Q: The target is the bacterial 50S ribosomal protein L30: MTDVATKPKGPSRRARKAAGGRAIKVTLVRSLIGSPRDQRETAKGLGLRKLRSHAVLEDTPAVRGMVRKIAHAVEVETVEKP

The starting antibody Fv, numbered sequentially along each chain, is: VH: EVQLQQSGPELVQPGASVKISCKTSGYRLISNQIHWVKQSHGKSLEWIGGIIVVLGVASYKQSFKDKATLTVDKSSSTAYMELNSLTSEDSAVYYCATIQFKYWGQGTLVTVSA VL: DILLTQSPAILSVSPGERVSFSCRASQSVGNELHWFQQRINGSPRLLIEYASSLRSGIPSRFSGSGSGTDFTLTINSVESEDIADYYCQQGYSYPYTFGSGTKLEIK

Structure prediction before any mutation:
């Protein structure tokens, strides 16, 4: 009995799920050093760890609210999810 | 080549509203922010607000939050600014510009008749 | 709001002279200070971004320096086409702000 599981290590299926809606690429283009803590935590929550880094995210109301909080520091573009 | 083409001049009465358009053309520049700037006669430039085009998410200078409304039509790559309840203090040239102000529209003169 | 104070309000120089424009910020803006030229009846034109990076297509006689709160735009040999108003602008935080401008006149 053992069939198991063999496992699986395929790519994340959630990447396909996000492609069902349009994805956005958010790039941090301004340092948040010296900015209020809520802005720095917002960038971290989006996965933006350092200047010029980016994150590919689903376009959801929650993501839009986070982006609005740091709109001065980001560039946003539409991308096709891989 | 990037170009921002604004709608033509407006002569309006106090209390009216006006909606200025800013069409981006050239390469596909639909991923940028569009910002709006006021320049009163003989005065410096004043930032009104900006909008993230692909999301339709706008930010405003506090003094313009009740005066200006920024929107976009993504399918036509056109941004809009509506100014409401116009007074003579709203008479100015209004510019649209891309993120970081790298490219500017030609300006739209709004004249509010006294 | 970050106040940008430009001085002097008017610079009057002869062709070929070196001229410097000053911009002082009310708080540090790092290197997020940018310089614009506006000729009469024209739209603003970006000259220098990030304090010192000359934009492609702008003549090399223009240069920028500074960081933090004190910034300078320099034209090392003024030409008649440089007659314009010059503005600094901070991109550090919303609301973005512009300086009051310095008018360059040629004698």
């Amino acid at each position: 009995m053992t069939d198991v599981a063999t496992k699986p290590k395929g790519p994340s299926r959630r990447a396909r799920k996000a492609a069902g809606g349009r994805a956005i690429k958010v790039t941090l283009v301004r340092s948040l050093i010296g900015s209020p803590r809520d802005q720095r935590e917002t960038a971290k929550g989006l996965g933006l760890r350092k200047l010029r880094s980016h994150a590919v995210l689903e376009d959801t109301p929650a993501v839009r609210g986070m982006v609005r909080k740091i709109a001065h520091a980001v560039e946003v573009e539409t991308v096709e999810k891989p | 080549e990037v170009q921002l083409q604004q709608s033509g001049p407006e002569l309006v009465q106090p209390g009216a509203s006006v909606k200025i358009s800013c069409k981006t053309s050239g390469y596909r520049l639909i991923s940028n922010q569009i910002h709006w700037v006021k320049q009163s006669h003989g005065k410096s430039l004043e930032w009104i607000g900006g909008i993230i085009v692909v999301l339709g998410v706008a930010s405003y200078k506090q003094s313009f939050k009740d005066k200006a409304t920024l929107t976009v039509d993504k399918s036509s790559s056109t941004a809009y600014m509506e100014l409401n309840s116009l007074t003579s203090e709203d008479s100015a040239v209004y510019y649209c510009a891309t993120i970081q102000f790298k490219y500017w529209g030609q300006g739209t003169l709004v004249t509010v008749s006294a | 709001d970050i106040l940008l104070t430009q001085s002097p309000a008017i610079l009057s120089v002869s062709p070929g002279e070196r001229v410097s424009f000053s911009c002082r910020a009310s708080q540090s803006v790092g290197n997020e200070l940018h310089w614009f030229q506006q000729r009469i009846n024209g739209s603003p034109r970006l000259l220098i971004e990030y304090a010192s990076s000359l934009r492609s297509g702008i003549p090399s006689r223009f240069s920028g320096s500074g960081s933090g709160t004190d910034f300078t735009l320099t034209i090392n040999s003024v030409e008649s086409e440089d007659i314009a108003d010059y503005y600094c602008q901070q991109g550090y935080s919303y609301p973005y702000t512009f300086g009051s401008g310095t008018k360059l006149e040629i004698k």

A: All structures and binding effects discussed here are computed, not measured.

Q: What does heavy-chain I99V do together with light-chain G91D and S93R?

A: This mutant is predicted to destabilize the complex greatly. In the starting design, the light-chain G91 backbone hydrogen-bonds to target R30, while the other two positions only graze the target. Aspartate may crowd the space glycine leaves, but no reliable pose emerges to check this.

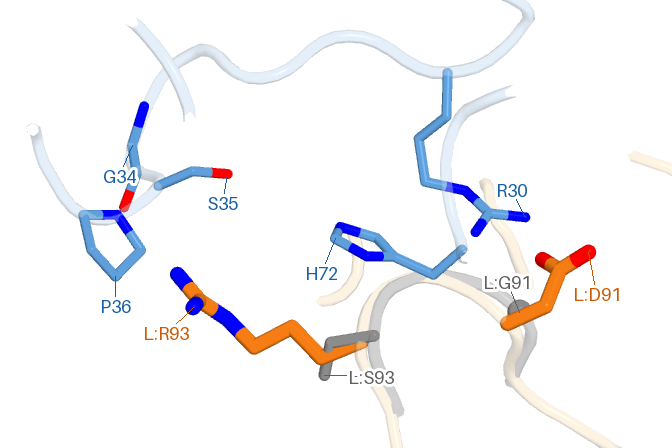
Light-chain G91D and S93R are overlaid on the earlier pose near target R30 and H72, with old side chains gray, new ones orange and target residues blue. Here and below, any dashes link polar atoms that lie close in one sampled model; the text goes by what most predictions agree on, which may be fewer bonds.

Q: How about heavy-chain I52T with light-chain Y94F?

A: Strong destabilization is predicted. Heavy-chain I52 packs against target A71 and V76, and light-chain Y94 against target A71 and H72. Threonine offers less nonpolar surface and phenylalanine lacks the hydroxyl, but with the mutant's placement uncertain, either could be responsible.

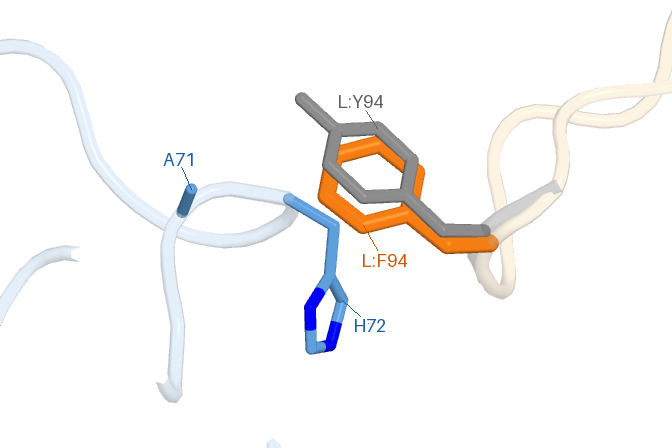
Light-chain Y94F is overlaid on the earlier pose beside target A71 and H72.

Q: And heavy-chain Q33W and V54Y with light-chain Y96E?

A: They are predicted to destabilize the complex severely, leaving no dependable pose. Heavy-chain Q33 hydrogen-bonds to the target backbone at A71 and V74, which tryptophan probably cannot reproduce. The mutant also enlarges heavy-chain V54, against target V76 and E77, and puts a charge near target R30 and H72.

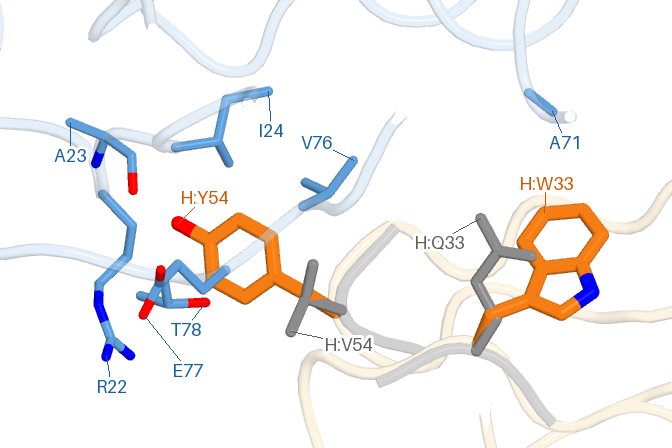
Heavy-chain Q33W and V54Y are overlaid on the earlier pose near target A71, V76 and E77.

Q: What if heavy-chain Q33Y accompanies light-chain G91Y and Y94L?

A: The prediction is a far less stable complex, with no trustworthy pose. Rings replace both the glutamine that bonds to target backbone and the glycine beside target R30, while leucine removes the ring against target A71 and H72. Crowding is plausible, though unconfirmed.

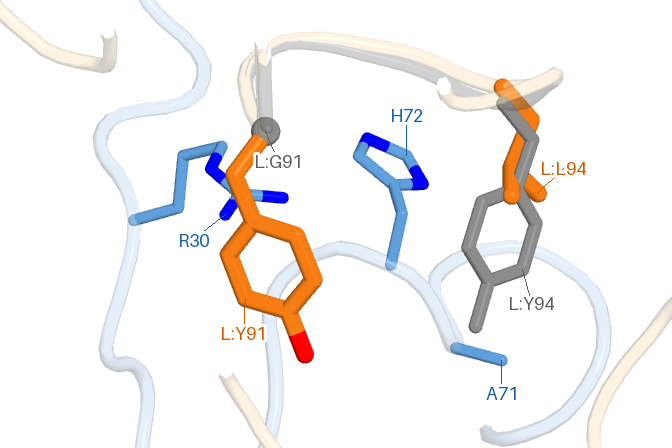
Light-chain G91Y and Y94L are overlaid on the earlier pose near target R30, A71 and H72.

Q: What comes of heavy-chain L55W and Q100K?

A: This pair is predicted to stabilize the complex greatly, and becomes the working design. In CDR-H2, leucine packs against target I24, R64 and V76. Tryptophan keeps that packing, reaches V67 and D59, and trades a backbone hydrogen bond to R64 for a hydrogen bond to D59. Its broad ring and NH seem suited to a nonpolar patch with an acidic edge.

Heavy-chain K100 rests on target V29, where glutamine makes no lasting contact. Heavy-chain N32 also engages target E75 and V76, while light-chain G91 loses its bond to target R30.

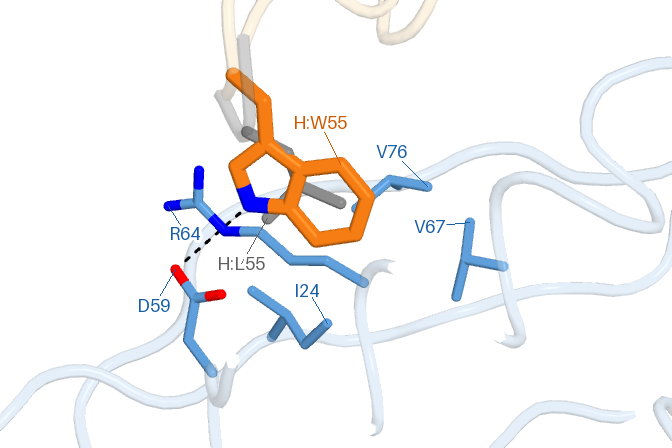
Heavy-chain L55W is shown among target I24, D59, R64, V67 and V76.

Q: What about heavy-chain N32F and W55T?

A: A large loss of stability is predicted, and the pose becomes uncertain. Phenylalanine cannot make asparagine's side-chain hydrogen bond to target E75, and threonine is probably too small to span the patch tryptophan covers.

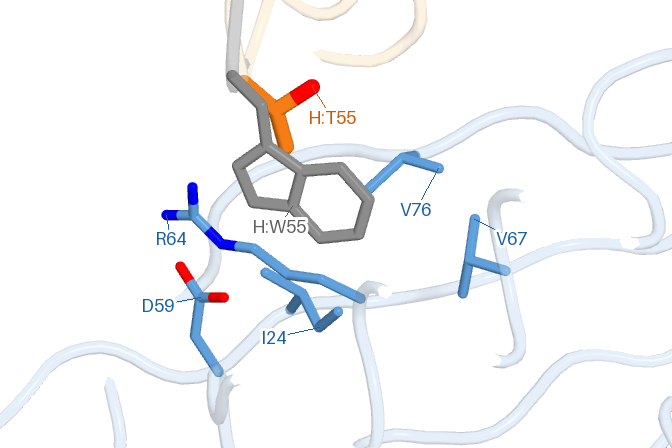
Heavy-chain W55T is overlaid on the earlier pose near target I24, D59, R64, V67 and V76.

Q: How do light-chain Y92F and Y96F fare?

A: They are predicted to stabilize the complex, and both join the working design. In CDR-L3, F92 gives up a hydrogen bond to the target G34 backbone but packs on G34 and S35, keeping its own backbone bond to target H72. F96 still packs on target R30 and H72 without tyrosine's hydrogen bonds to them. The rings may matter more than the hydroxyls, whose burial costs them contact with water.

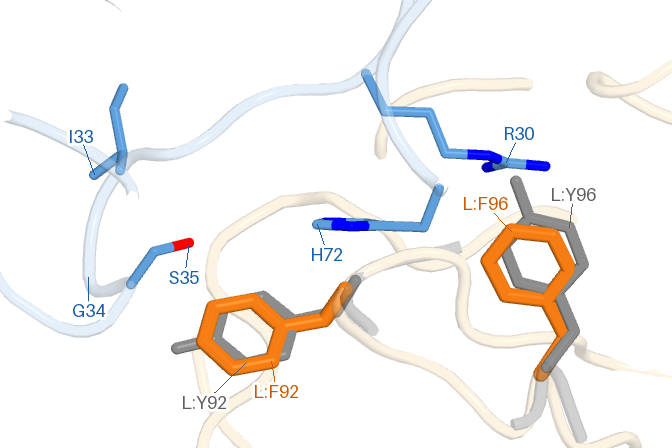
Light-chain Y92F and Y96F are shown near target R30, G34, S35 and H72.

Q: And heavy-chain W55L and I99T with light-chain F92Y?

A: These are predicted to destabilize the complex sharply. The pose shifts, and leucine misses target D59 and V67. In the working design, heavy-chain I99 packs on target V29 and E75 and bonds through its backbone to target R30; threonine merely brushes E75. Light-chain Y92 bonds to the target I33 and G34 backbone, but light-chain H34 loses its bond to target R30.

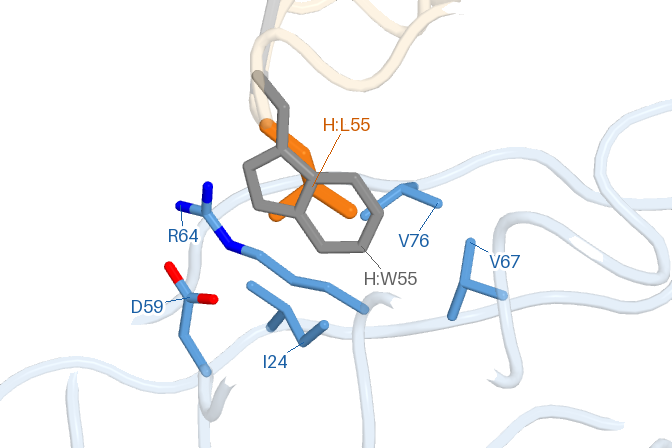
Heavy-chain W55L is shown among target I24, D59, R64, V67 and V76.

Q: What happens with heavy-chain I52A and I99V plus light-chain Y94Q?

A: The complex is predicted to be much less stable, in a different pose. Heavy-chain A52 loses target V76, and V99 keeps target E75 but loses V29 and R30. Light-chain Q94 leaves target A71 and H72 to hydrogen-bond with V29 and R30, which apparently does not repay the lost packing.

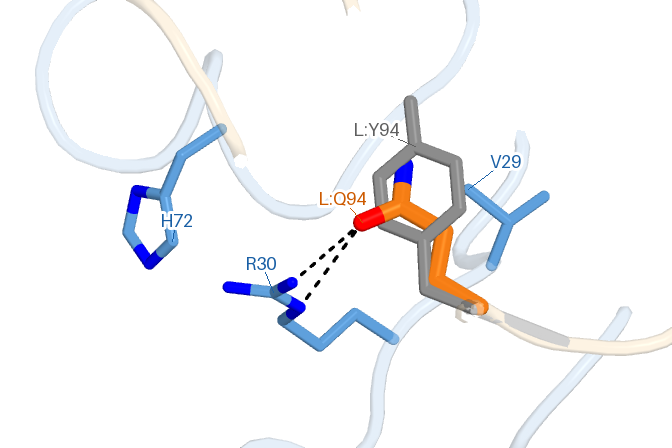
Light-chain Y94Q is shown near target V29, R30 and H72, with the old binder overlaid on the new pose.

Q: What of heavy-chain I30R and I52T?

A: They are predicted to destabilize the complex considerably. The arginine only skims target T78, from a position previously out of contact. Threonine loses isoleucine's packing on target V76, and heavy-chain V57 loses target R68. Every mutant so far that shrinks heavy-chain I52 fares poorly, suggesting its bulk matters, although it never changes alone.

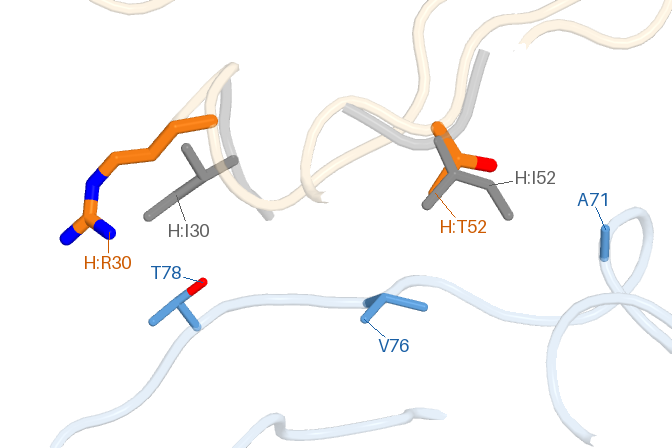
Heavy-chain I30R and I52T are shown near target A71, V76 and T78.

Q: How about heavy-chain S31D with light-chain E32Y and F92W?

A: Heavy destabilization is predicted, without a credible pose. Aspartate brings a like charge toward target E77, tyrosine removes the salt bridge to target R30, and tryptophan may be too large against target G34 and S35. Any of these could contribute.

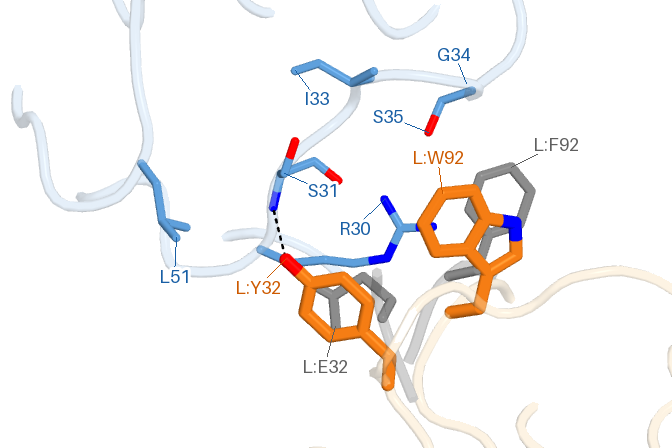
Light-chain E32Y and F92W are shown near target R30, S31, G34 and S35.

Q: And heavy-chain Y27N with light-chain Y50K and F96T?

A: This mutant is predicted to destabilize the complex substantially. Light-chain Y50 bonds to the target V29 backbone and packs on L51, whereas lysine sits near the like-charged target R52. Light-chain T96 loses the ring's packing on target R30 and H72. The pose shifts, costing heavy-chain Q33 its bond to target A71. Heavy-chain position 27 has no steady contact either way.

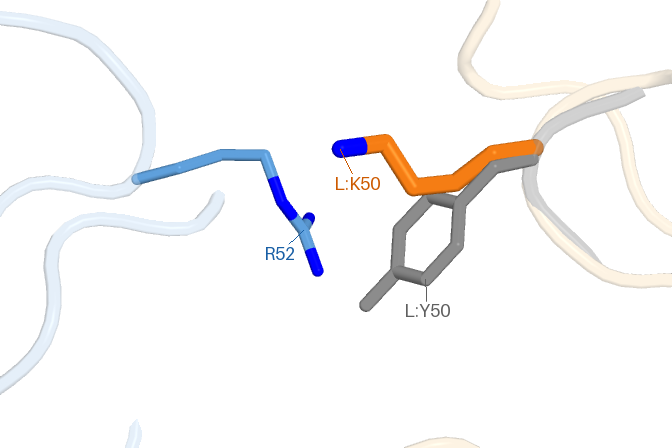
Light-chain Y50K is shown near target R52, with the old binder overlaid on the new pose.

Q: What do heavy-chain N32S and light-chain E32S do?

A: Predicted stability is essentially unchanged, and the working design stays. Heavy-chain S32 packs on target E75, which asparagine only grazes in the working design. Light-chain S32 gives up the salt bridge to target R30 and the bond to the S31 backbone, though light-chain Y50 now bonds to that backbone. Either the salt bridge is dispensable or the gains offset its loss.

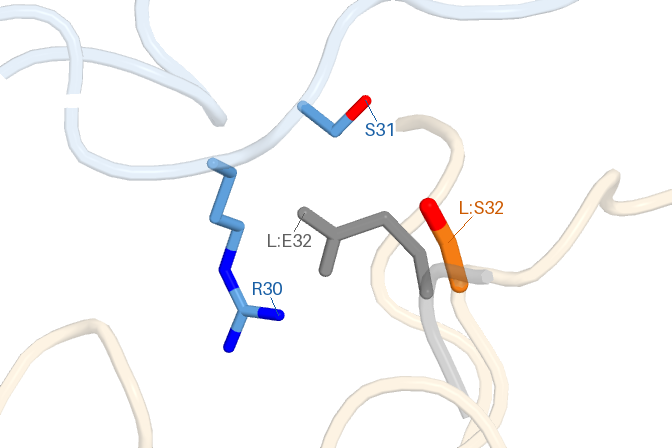
Light-chain E32S is shown beside target R30 and S31.

Q: What about heavy-chain W55L and K100N with light-chain F96Y?

A: They are predicted to destabilize the complex by a wide margin. Leucine again misses target D59 and V67. Asparagine trades packing on target V29 for a hydrogen bond to R30, and tyrosine packs only on target H72. As the pose shifts, heavy-chain I99 loses target V29 and R30.

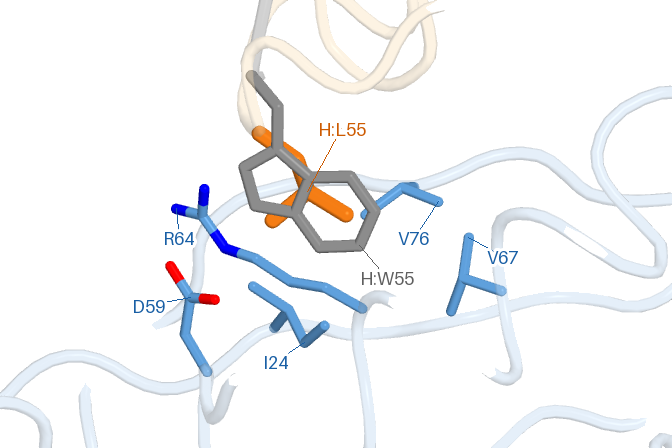
Heavy-chain W55L is shown near target I24, D59, R64, V67 and V76.

Q: And just heavy-chain W55L with light-chain F96Y?

A: The predicted destabilization is again large, even with heavy-chain K100 kept. The same tryptophan and heavy-chain I99 contacts disappear, despite light-chain Y96 bonding to the target H72 backbone. Since tyrosine at 96 is compatible with the earlier large gain, losing the tryptophan is the likelier cause, though this is not isolated.

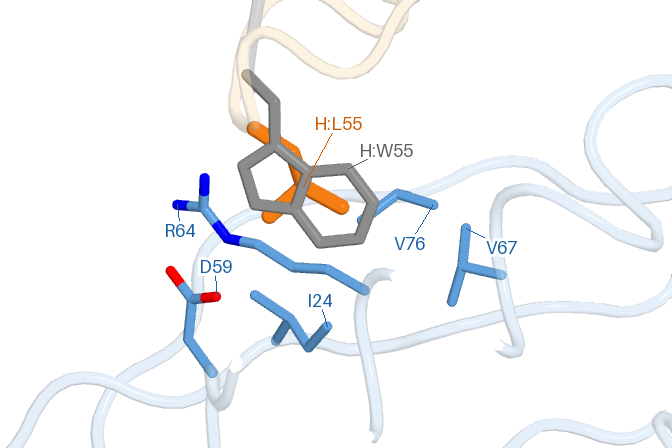
Heavy-chain W55L is shown beside target I24, D59, R64, V67 and V76.

Q: What results from heavy-chain N32S with light-chain G30N and N31R?

A: This mutant is predicted to stabilize the complex, and all three substitutions carry forward. Heavy-chain S32 packs on target E75 and hydrogen-bonds to the V76 backbone. Light-chain N30 reaches target I33, which glycine does not. Light-chain R31 has no steady contact, so its role is unexplained. Light-chain Y50 moves from target V29 and L51 to S31, and heavy-chain I99 loses target E75.

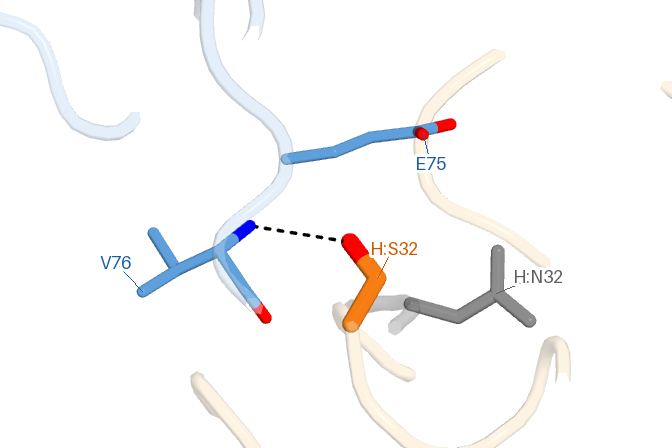
Heavy-chain N32S is shown beside target E75 and V76.

Q: Which design is best overall?

A: That last mutant, predicted to form a far more stable complex than the start, with a confidently modelled interface: VH: EVQLQQSGPELVQPGASVKISCKTSGYRLISSQIHWVKQSHGKSLEWIGGIIVVWGVASYKQSFKDKATLTVDKSSSTAYMELNSLTSEDSAVYYCATIKFKYWGQGTLVTVSA VL: DILLTQSPAILSVSPGERVSFSCRASQSVNRELHWFQQRINGSPRLLIEYASSLRSGIPSRFSGSGSGTDFTLTINSVESEDIADYYCQQGFSYPFTFGSGTKLEIK

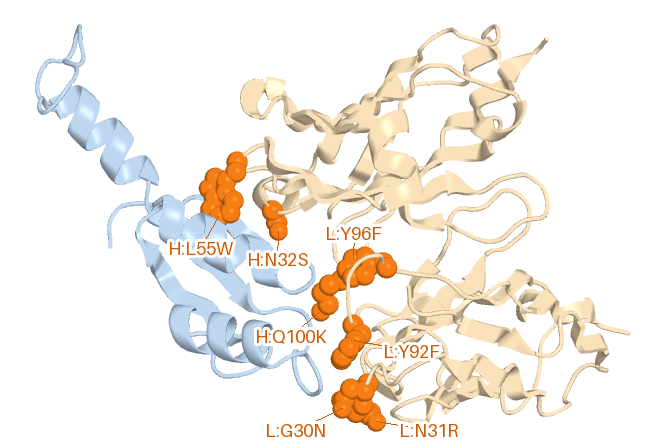
The final complex has the target in pale blue, the binder in pale orange and side chains that differ from the start as orange spheres.

Q: What does this target want from a binder?

A: The predictions favor tryptophan at heavy-chain 55, covering target I24, R64, V67 and V76 and bonding to D59. They favor isoleucines at heavy-chain 52 and 99 against target V76 and V29, and modest polar side chains, heavy-chain S32 and Q33, to bond with target backbone.

On the light chain, they favor aromatic rings at 92, 94 and 96 around target G34, A71, H72 and R30, with phenylalanine at 92 and 96. Light-chain E32 and H34 supply polar partners for target R30, although the salt bridge may be replaceable.

They disfavor shrinking the nonpolar anchors, putting rings at heavy-chain 33, or enlarging light-chain G91. Lysine near target R52 fares poorly at light-chain 50 yet is tolerated at heavy-chain 100. Because every mutant combines substitutions, each single-position preference remains an inference.